# Designing a minibinder for the N utilization substance protein B homolog (NusB)

Target sequence: MNNDSSSKISEKDKRILFLLNKYKARMHIINCIYQSELFNKNLSIQEILENCGENQLNANEIESLKIIEAKYDVFTRIAKKFISEDWEWNRILPLSRAIIIYGEYELLFNDPRVVINEMVNISKIYSPNNDYKFINKVLDLVSKNVIKKNTKDEKEN

Starting binder: MSRREKFRAALIAEGFKAQIKVAFRVVKKKLREAGGSESSEILERAEEEVSYYREFLEKIKDEVPENFDDLKNLIDEFEEEIDRHVRQ

Computed backbone of the complex, before any changes:
């Protein structure tokens, strides 16, 4: 601990650190997907667990990855549908593909505005290019065209 | 450098380091398991990823001044592993 007690982190700084740790936790799952995307390999929880080494997965992360594994072909097919005709999925950066796949997973359970904002923030932090714009577009199209289980709420607006 | 800039720099460096380490581990495993033409494809893909890492490091070098050497060394280690297999 810093020996200067006046250096105690403010409430605003505590919130920033909390949000950053939240994004780091999501990144852990995204990196698991990333290792499969590097060589265009289907996601395999068995291979991820064999390759963990010191990067241990907790029970919640394993459960998330099992669902992502089960829906991997569907998520990939959906993402390919909404990329531009001039683009090939396999030419998109492996990390950006992993973020899109994880975003599709989160869209099953969470508010699209929250999910898209969080995936964009992760891309801005961990990716060197402007892929966050592309990720935003793809996930927005997925949310509007594929996730229809809450169509009742659309009539209230 | 502000406190927020230091936190952002640490976050960028940590995430980038994790990305490189995952890729490096996967490449090493695939090269151990590969035969012939599979090795060539793995090496080509690994070289593309290393090229991407170097390009990204150059773009962010002023944002991560305290982490630059560590990141560069990690990328260099990865490239050295690729080069060993290319010489074979």
């Amino acid at each position: 601990m810093n020996n200067d007690s006046s250096s105690k982190i403010s409430e605003k700084d505590k919130r920033i650190l909390f949000l950053l740790n939240k994004y780091k936790a999501r990144m852990h799952i995204i990196n698991c997907i990333y290792q499969s995307e590097l060589f265009n390999k289907n996601l395999s929880i068995q291979e991820i667990l064999e390759n963990c080494g010191e990067n241990q997965l907790n029970a919640n992360e394993i459960e998330s990855l099992k669902i992502i594994e089960a829906k991997y072909d569907v998520f990939t097919r959906i993402a390919k549908k909404f990329i531009s005709e001039d683009w090939e999925w396999n030419r998109i950066l492996p990390l950006s593909r992993a973020i899109i796949i994880y975003g599709e997973y989160e869209l099953l359970f969470n508010d699209p505005r929250v999910v898209i904002n969080e995936m964009v923030n992760i891309s801005k932090i961990y990716s060197p290019n402007n892929d966050y714009k592309f990720i935003n577009k793809v996930l927005d199209l997925v949310s509007k065209n594929v996730i229809k289980k809450n169509t009742k709420d659309e009539k209230e607006n | 450098m502000s406190r927020r800039e230091k936190f952002r720099a640490a976050l960028i460096a940590e995430g980038f380091k994790a990305q490189i380490k995952v890729a490096f581990r996967v490449v090493k495993k695939k090269l151990r398991e590969a035969g012939g033409s599979e090795s060539s494809e793995i090496l080509e893909r690994a070289e593309e990823e290393v090229s991407y890492y170097r390009e990204f490091l150059e773009k962010i070098k002023d944002e991560v001044p305290e982490n630059f050497d560590d990141l560069k060394n990690l990328i260099d280690e990865f490239e050295e592993e690729i080069d060993r297999h290319v010489r074979q």

All structures and binding outcomes here are computed predictions, not laboratory measurements.

## Step 1: Y53H

Q: Is the Y53H variant predicted to bind better than, worse than or the same as the starting design?

A: About the same. In the binder's second helix, Tyr53 hydrogen-bonds to target Tyr34, which the shorter histidine only grazes. Binder Leu11 gains a backbone hydrogen bond to target Tyr126, so the lost bond may be dispensable or offset. The starting design remains the incumbent.

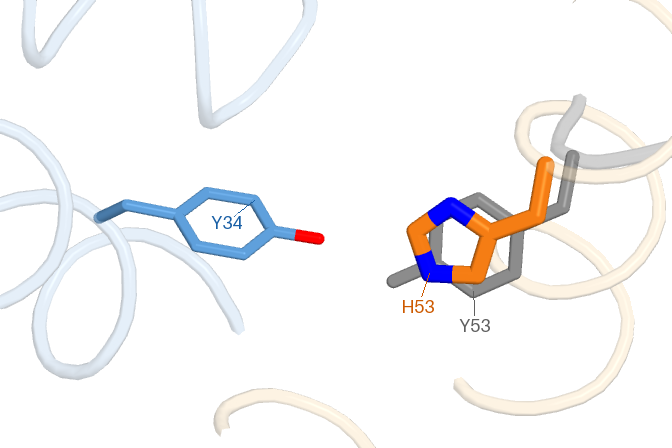
Y53H beside target Tyr34, with the old side chain gray, the new one orange and target residues blue. Only one of the repeated predictions is pictured each time, with dashes for its possible hydrogen bonds; the description keeps to bonds found in a majority of the models.

## Step 2: A23K

Q: Does predicted binding get worse or better with A23K?

A: Much worse, most likely. Ala23, in the binder's first helix, nestles against target Tyr34 and Leu38. With lysine there, no reliable binding arrangement emerges. A long, charged side chain probably cannot fit this snug, nonpolar site. Ala23 stays.

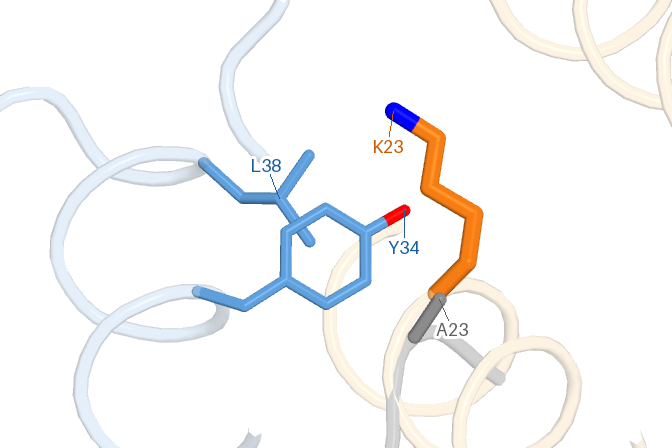
A23K with target Tyr34 and Leu38.

## Step 3: L11V+G15A+Q19L+F56Q

Q: Would L11V+G15A+Q19L+F56Q hurt how this binder sticks to the target?

A: No, it is predicted to help. In the first helix, Gln19 rests on target Tyr34, while Leu19 also reaches Leu95 and Tyr126, a hydrophobic group well suited to leucine. Ala15 brushes target Met27, Ile125 and Tyr126, and the smaller Val11 keeps Leu20 but gives up Lys24 and Ile125.

In the second helix, Gln56 trades phenylalanine's contact with target Pro128 for a hydrogen bond to Ser127. No single substitution can take the credit, and all four enter the new incumbent.

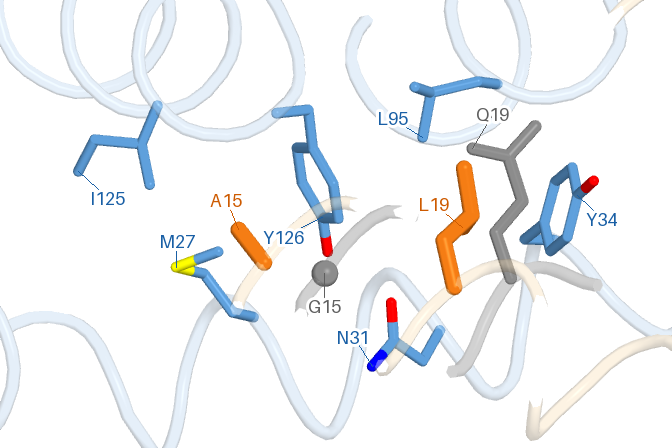
Q19L and G15A with target Met27, Asn31, Tyr34, Leu95, Ile125 and Tyr126.

## Step 4: K30H

Q: What is the expected binding outcome of K30H relative to the incumbent?

A: Likely improved. Lys30, in the first helix, lies against target Phe39, and histidine touches both Phe39 and Lys41. A mostly neutral ring plausibly suits these aromatic and positive neighbors better than another lysine. Farther away, binder Ile12 gains packing and a backbone hydrogen bond with target Tyr126. His30 is carried forward.

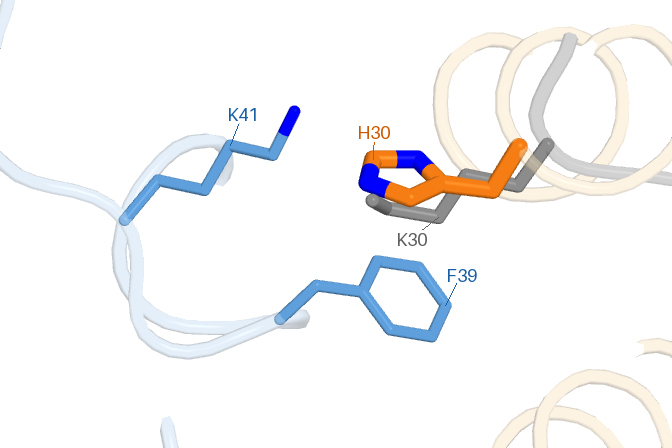
K30H with target Phe39 and Lys41, the old binder laid onto the new pose.

## Step 5: F7L+F16I+V26W+H30E

Q: Does F7L+F16I+V26W+H30E hurt the binder's binding?

A: Yes, it is predicted to hurt badly. Two aromatic contacts in the first helix fade: Leu7 loses phenylalanine's hold on target Leu17 and Leu20, and Ile16 only skims Tyr126. Bulky Trp26 gives up valine's contact with target Leu38, reaches Glu47 and Asn51, and hydrogen-bonds to the Gln35 backbone. Glu30 forms a salt bridge with target Lys41.

Lost packing or crowding by tryptophan may outweigh the new bonds, but the causes cannot be separated. The incumbent stands.

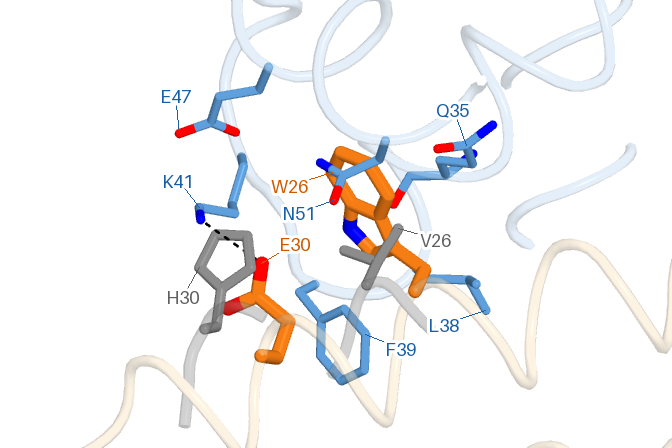
V26W and H30E with target Gln35, Leu38, Phe39, Lys41, Glu47 and Asn51.

## Step 6: R4E

Q: What does R4E do to complex formation with the target?

A: Complex formation is predicted to be disfavored. Arg4, early in the first helix, packs on target Ile16 but sits near the like-charged Lys12. Glutamate removes that repulsion yet hardly reaches Ile16, and binder Ile12 loses its contact with target Ile125 and its bond to Tyr126. Arginine's long side chain may be worth more than the charge relief. Arg4 stays.

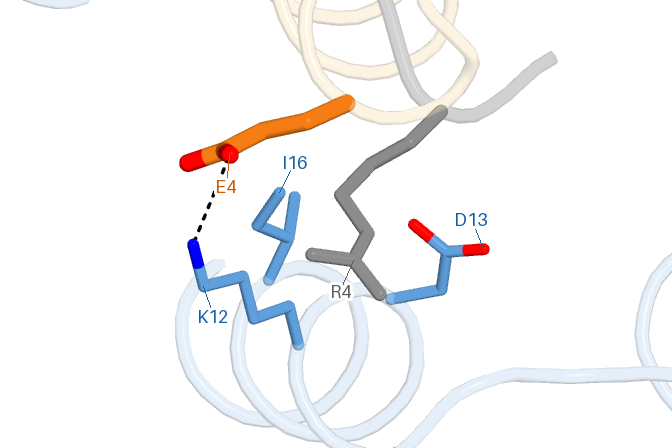
R4E with target Lys12, Asp13 and Ile16.

## Step 7: A18G

Q: Is the A18G variant predicted to bind better than, worse than or the same as the incumbent?

A: Far worse. The backbone of Ala18, midway along the first helix, hydrogen-bonds to target Asn31. With glycine, that bond disappears, the binder shifts, and its Phe7, Val11 and Ile12 lose packing contacts. Glycine can make the same backbone bond, so the likelier cause is a more flexible helix that seats differently in this particular sequence. Ala18 stays.

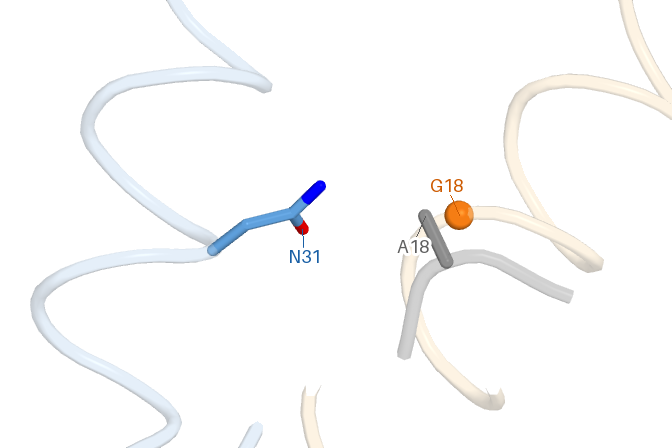
A18G with target Asn31.

## Step 8: V22T+E41G+Y52A

Q: Does predicted binding get worse or better with V22T+E41G+Y52A?

A: Better, most likely. In the first helix, Thr22 keeps valine's packing on target Asn31 and Gln35 and adds a hydrogen bond to Asn31. Threonine offers a similar shape with a hydroxyl that suits these amides. Nearby, binder Arg25 gains a bond to target Gln35.

In the second helix, Ala52 keeps target Pro128 but loses tyrosine's contact with Leu93, while position 41 has no lasting target contact before or after. Thr22 is a plausible contributor, though it is not tested alone. All three join the incumbent.

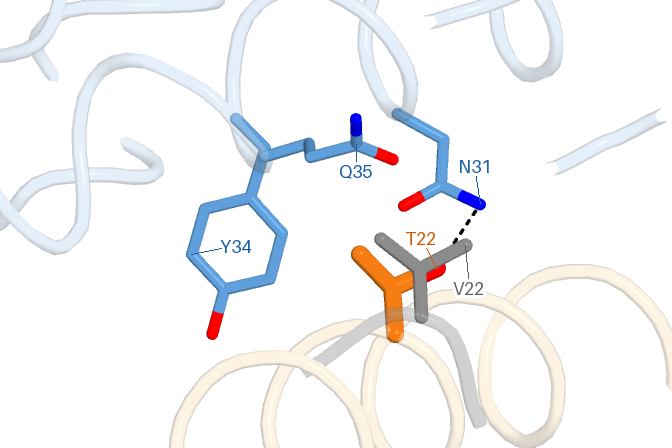
V22T with target Asn31, Tyr34 and Gln35.

## Step 9: A15F+F16V+E55L

Q: Would A15F+F16V+E55L hurt how this binder sticks to the target?

A: No, likely no real effect. Phe15 extends alanine's contacts with target Met27 and Tyr126 to Tyr23, Lys24 and His28, and Val16 still touches Tyr126. In the second helix, Leu55 loses glutamate's bond to the target Asn129 backbone and most of its contact with Pro128. Binder Arg4 and Ile12 also lose interactions, so gains and losses may cancel. The incumbent is unchanged.

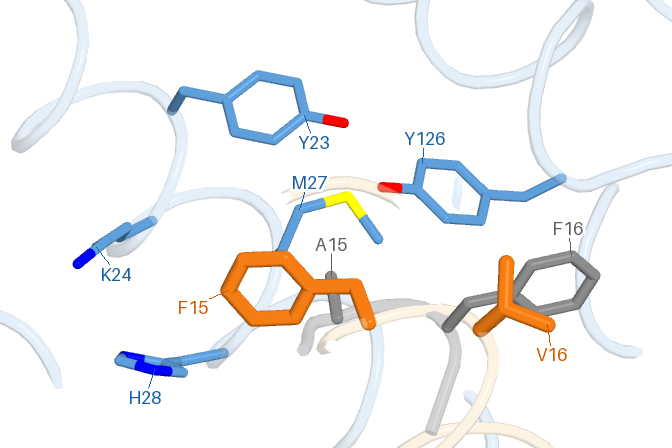
A15F and F16V with target Tyr23, Lys24, Met27, His28 and Tyr126.

## Step 10: A18G+V26T+V27I+H30E

Q: What is the expected binding outcome of A18G+V26T+V27I+H30E relative to the incumbent?

A: Likely comparable. Thr26 keeps valine's contacts with target Leu38 and Phe39. Ile27 and Glu30 both stay on Phe39, and Glu30 adds a salt bridge to target Lys41. This time Gly18 keeps the backbone bond to target Asn31, so its cost in step 7 seems to depend on the surrounding sequence. None of the four is kept.

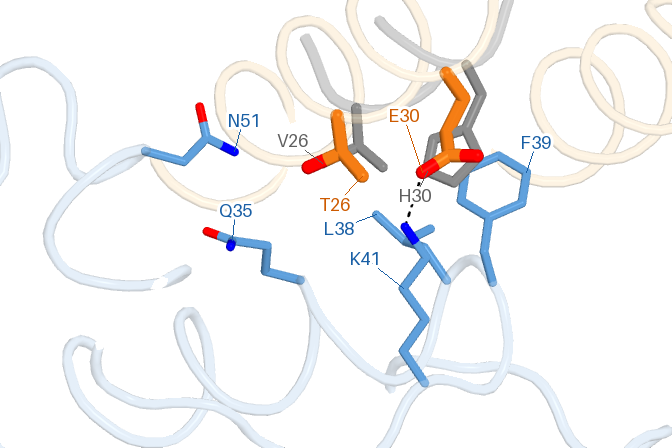
V26T and H30E with target Gln35, Leu38, Phe39, Lys41 and Asn51.

## Step 11: E49N+Q56M+I60L

Q: Does E49N+Q56M+I60L hurt the binder's binding?

A: Yes, predicted binding falls sharply. All three sit in the second helix. Asn49 keeps glutamate's hydrogen bond to target Tyr34 but loses its packing on Tyr34, Leu38 and Pro94. Met56 still lies along target Tyr126 to Pro128, but cannot make glutamine's hydrogen bonds to the Lys124 and Ile125 backbone. Leu60, like isoleucine, touches target Ile125. The losses at 49 and 56 are the likeliest causes, though neither is isolated. The incumbent stands.

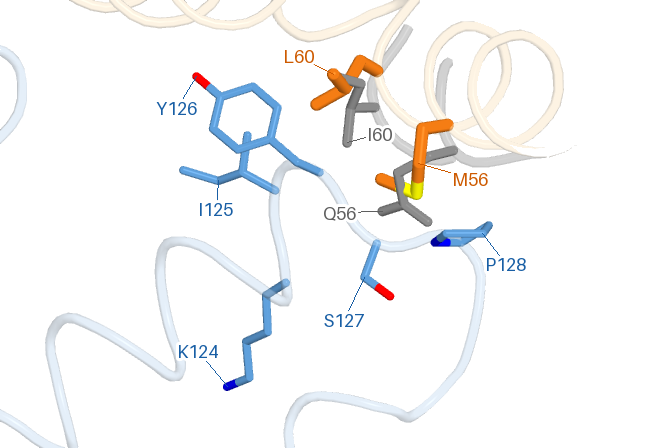
Q56M and I60L with target Lys124, Ile125, Tyr126, Ser127 and Pro128.

## Step 12: V26T

Q: What does V26T do to complex formation with the target?

A: It is predicted to leave complex formation essentially unaffected. Threonine branches as valine does and keeps the contacts with target Leu38 and Phe39, suggesting that shape matters more here than a purely nonpolar surface. Binder Arg25 loses its bond to target Gln35 at no apparent cost. Val26 stays.

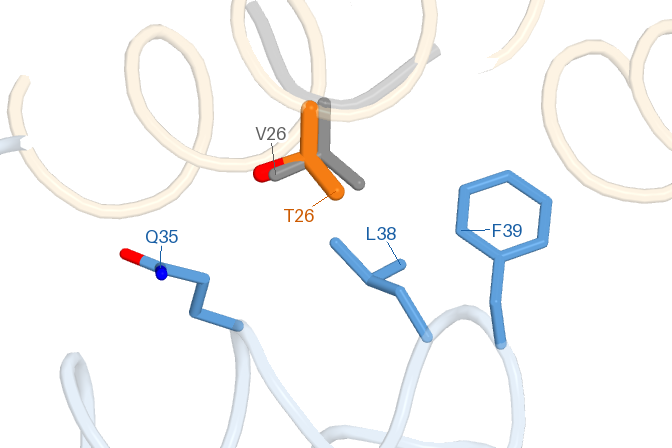
V26T with target Gln35, Leu38 and Phe39.

## Step 13: E55F

Q: Is the E55F variant predicted to bind better than, worse than or the same as the incumbent?

A: About the same. Phenylalanine keeps glutamate's contact with Pro128 in the target's loop but cannot hydrogen-bond to the Asn129 backbone. Together with step 9, this suggests that the bond contributes little. Glu55 stays.

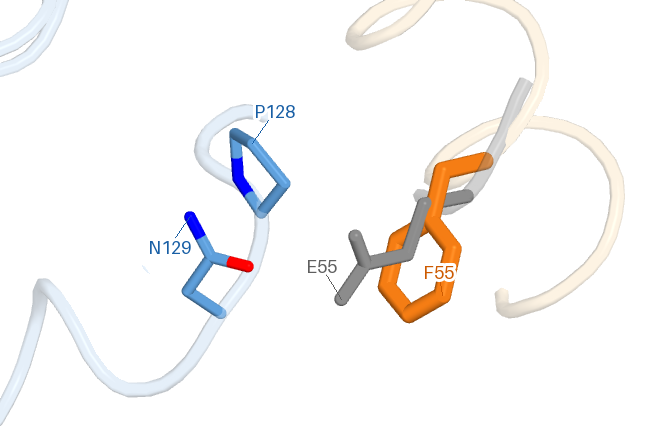
E55F with target Pro128 and Asn129.

## Step 14: R25K

Q: Does predicted binding get worse or better with R25K?

A: Most likely neither. Arg25, in the first helix, hydrogen-bonds to target Gln35, whereas lysine bonds to the target Asn51 backbone. One long, positive side chain replaces another, and the two bonds appear interchangeable. Arg25 stays.

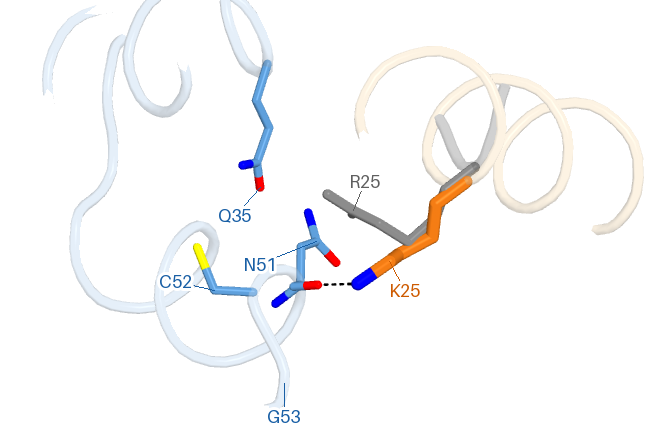
R25K with target Gln35, Asn51, Cys52 and Gly53.

## Step 15: A18G+R25L+E49M+K59R

Q: Would A18G+R25L+E49M+K59R hurt how this binder sticks to the target?

A: Yes, it is predicted to hurt. Met49 touches target Leu38 and Phe39 but abandons glutamate's hydrogen bond to Tyr34 and its packing on Tyr34 and Pro94. Binder Ala23 also loses contact with target Tyr34 and Leu38. Leu25 swaps the bond to target Gln35 for contact with Asn51, Gly18 keeps its backbone bond, and position 59 still only brushes the target's loop.

Since the bond to Gln35 seems expendable, disruption around Tyr34 is a reasonable suspect, although glycine may also contribute. The incumbent stands.

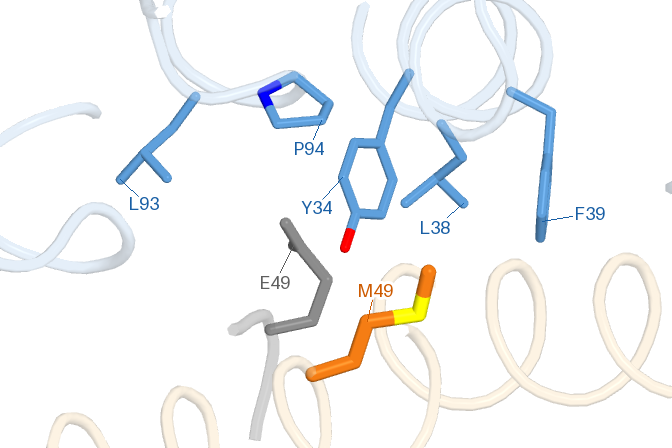
E49M with target Tyr34, Leu38, Phe39, Leu93 and Pro94.

## The final design

The best design comes from step 8 and carries L11V+G15A+Q19L+V22T+K30H+E41G+Y52A+F56Q. It is predicted to bind far better than the starting design, with a confidently modelled interface.

Final binder: MSRREKFRAAVIAEAFKALIKTAFRVVKKHLREAGGSESSGILERAEEEVSAYREQLEKIKDEVPENFDDLKNLIDEFEEEIDRHVRQ

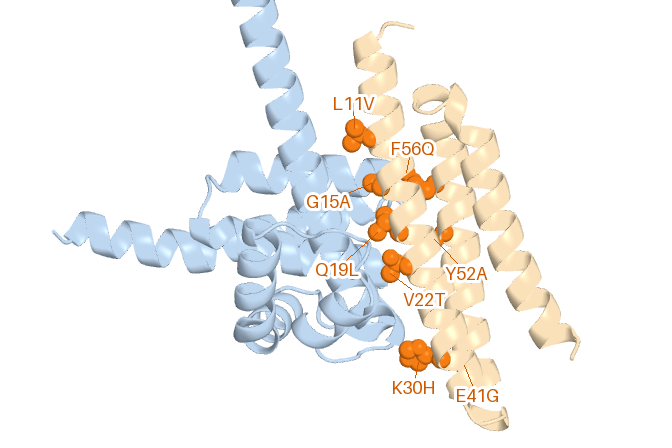
The final complex, with the target pale blue, the binder pale orange and side chains that differ from the start as orange spheres.

## What this target wants from a binder

The predictions favor close, compact packing around target Tyr34, Leu38 and Phe39. That means a small residue at binder position 23, valine or threonine at 26, and histidine over lysine at 30. They also favor arginine over glutamate at 4, against target Ile16, and alanine as the safer choice at 18, facing target Asn31.

Evidence from combined substitutions points to hydrophobic Leu19 among target Tyr34, Leu95 and Tyr126, and to Thr22 offering a hydroxyl to Asn31. In the second helix, it supports Glu49, which both packs on and bonds to target Tyr34, and Gln56, which bonds to the target backbone at Lys124 and Ile125. Binder positions 25, 53 and 55 appear more tolerant.

Above all, the predictions argue against a long, charged side chain at 23. They also advise caution with great bulk at 26, with trimming Phe7, and with replacing Glu49 or Gln56. Extra contacts or a new salt bridge do not by themselves ensure better predicted binding.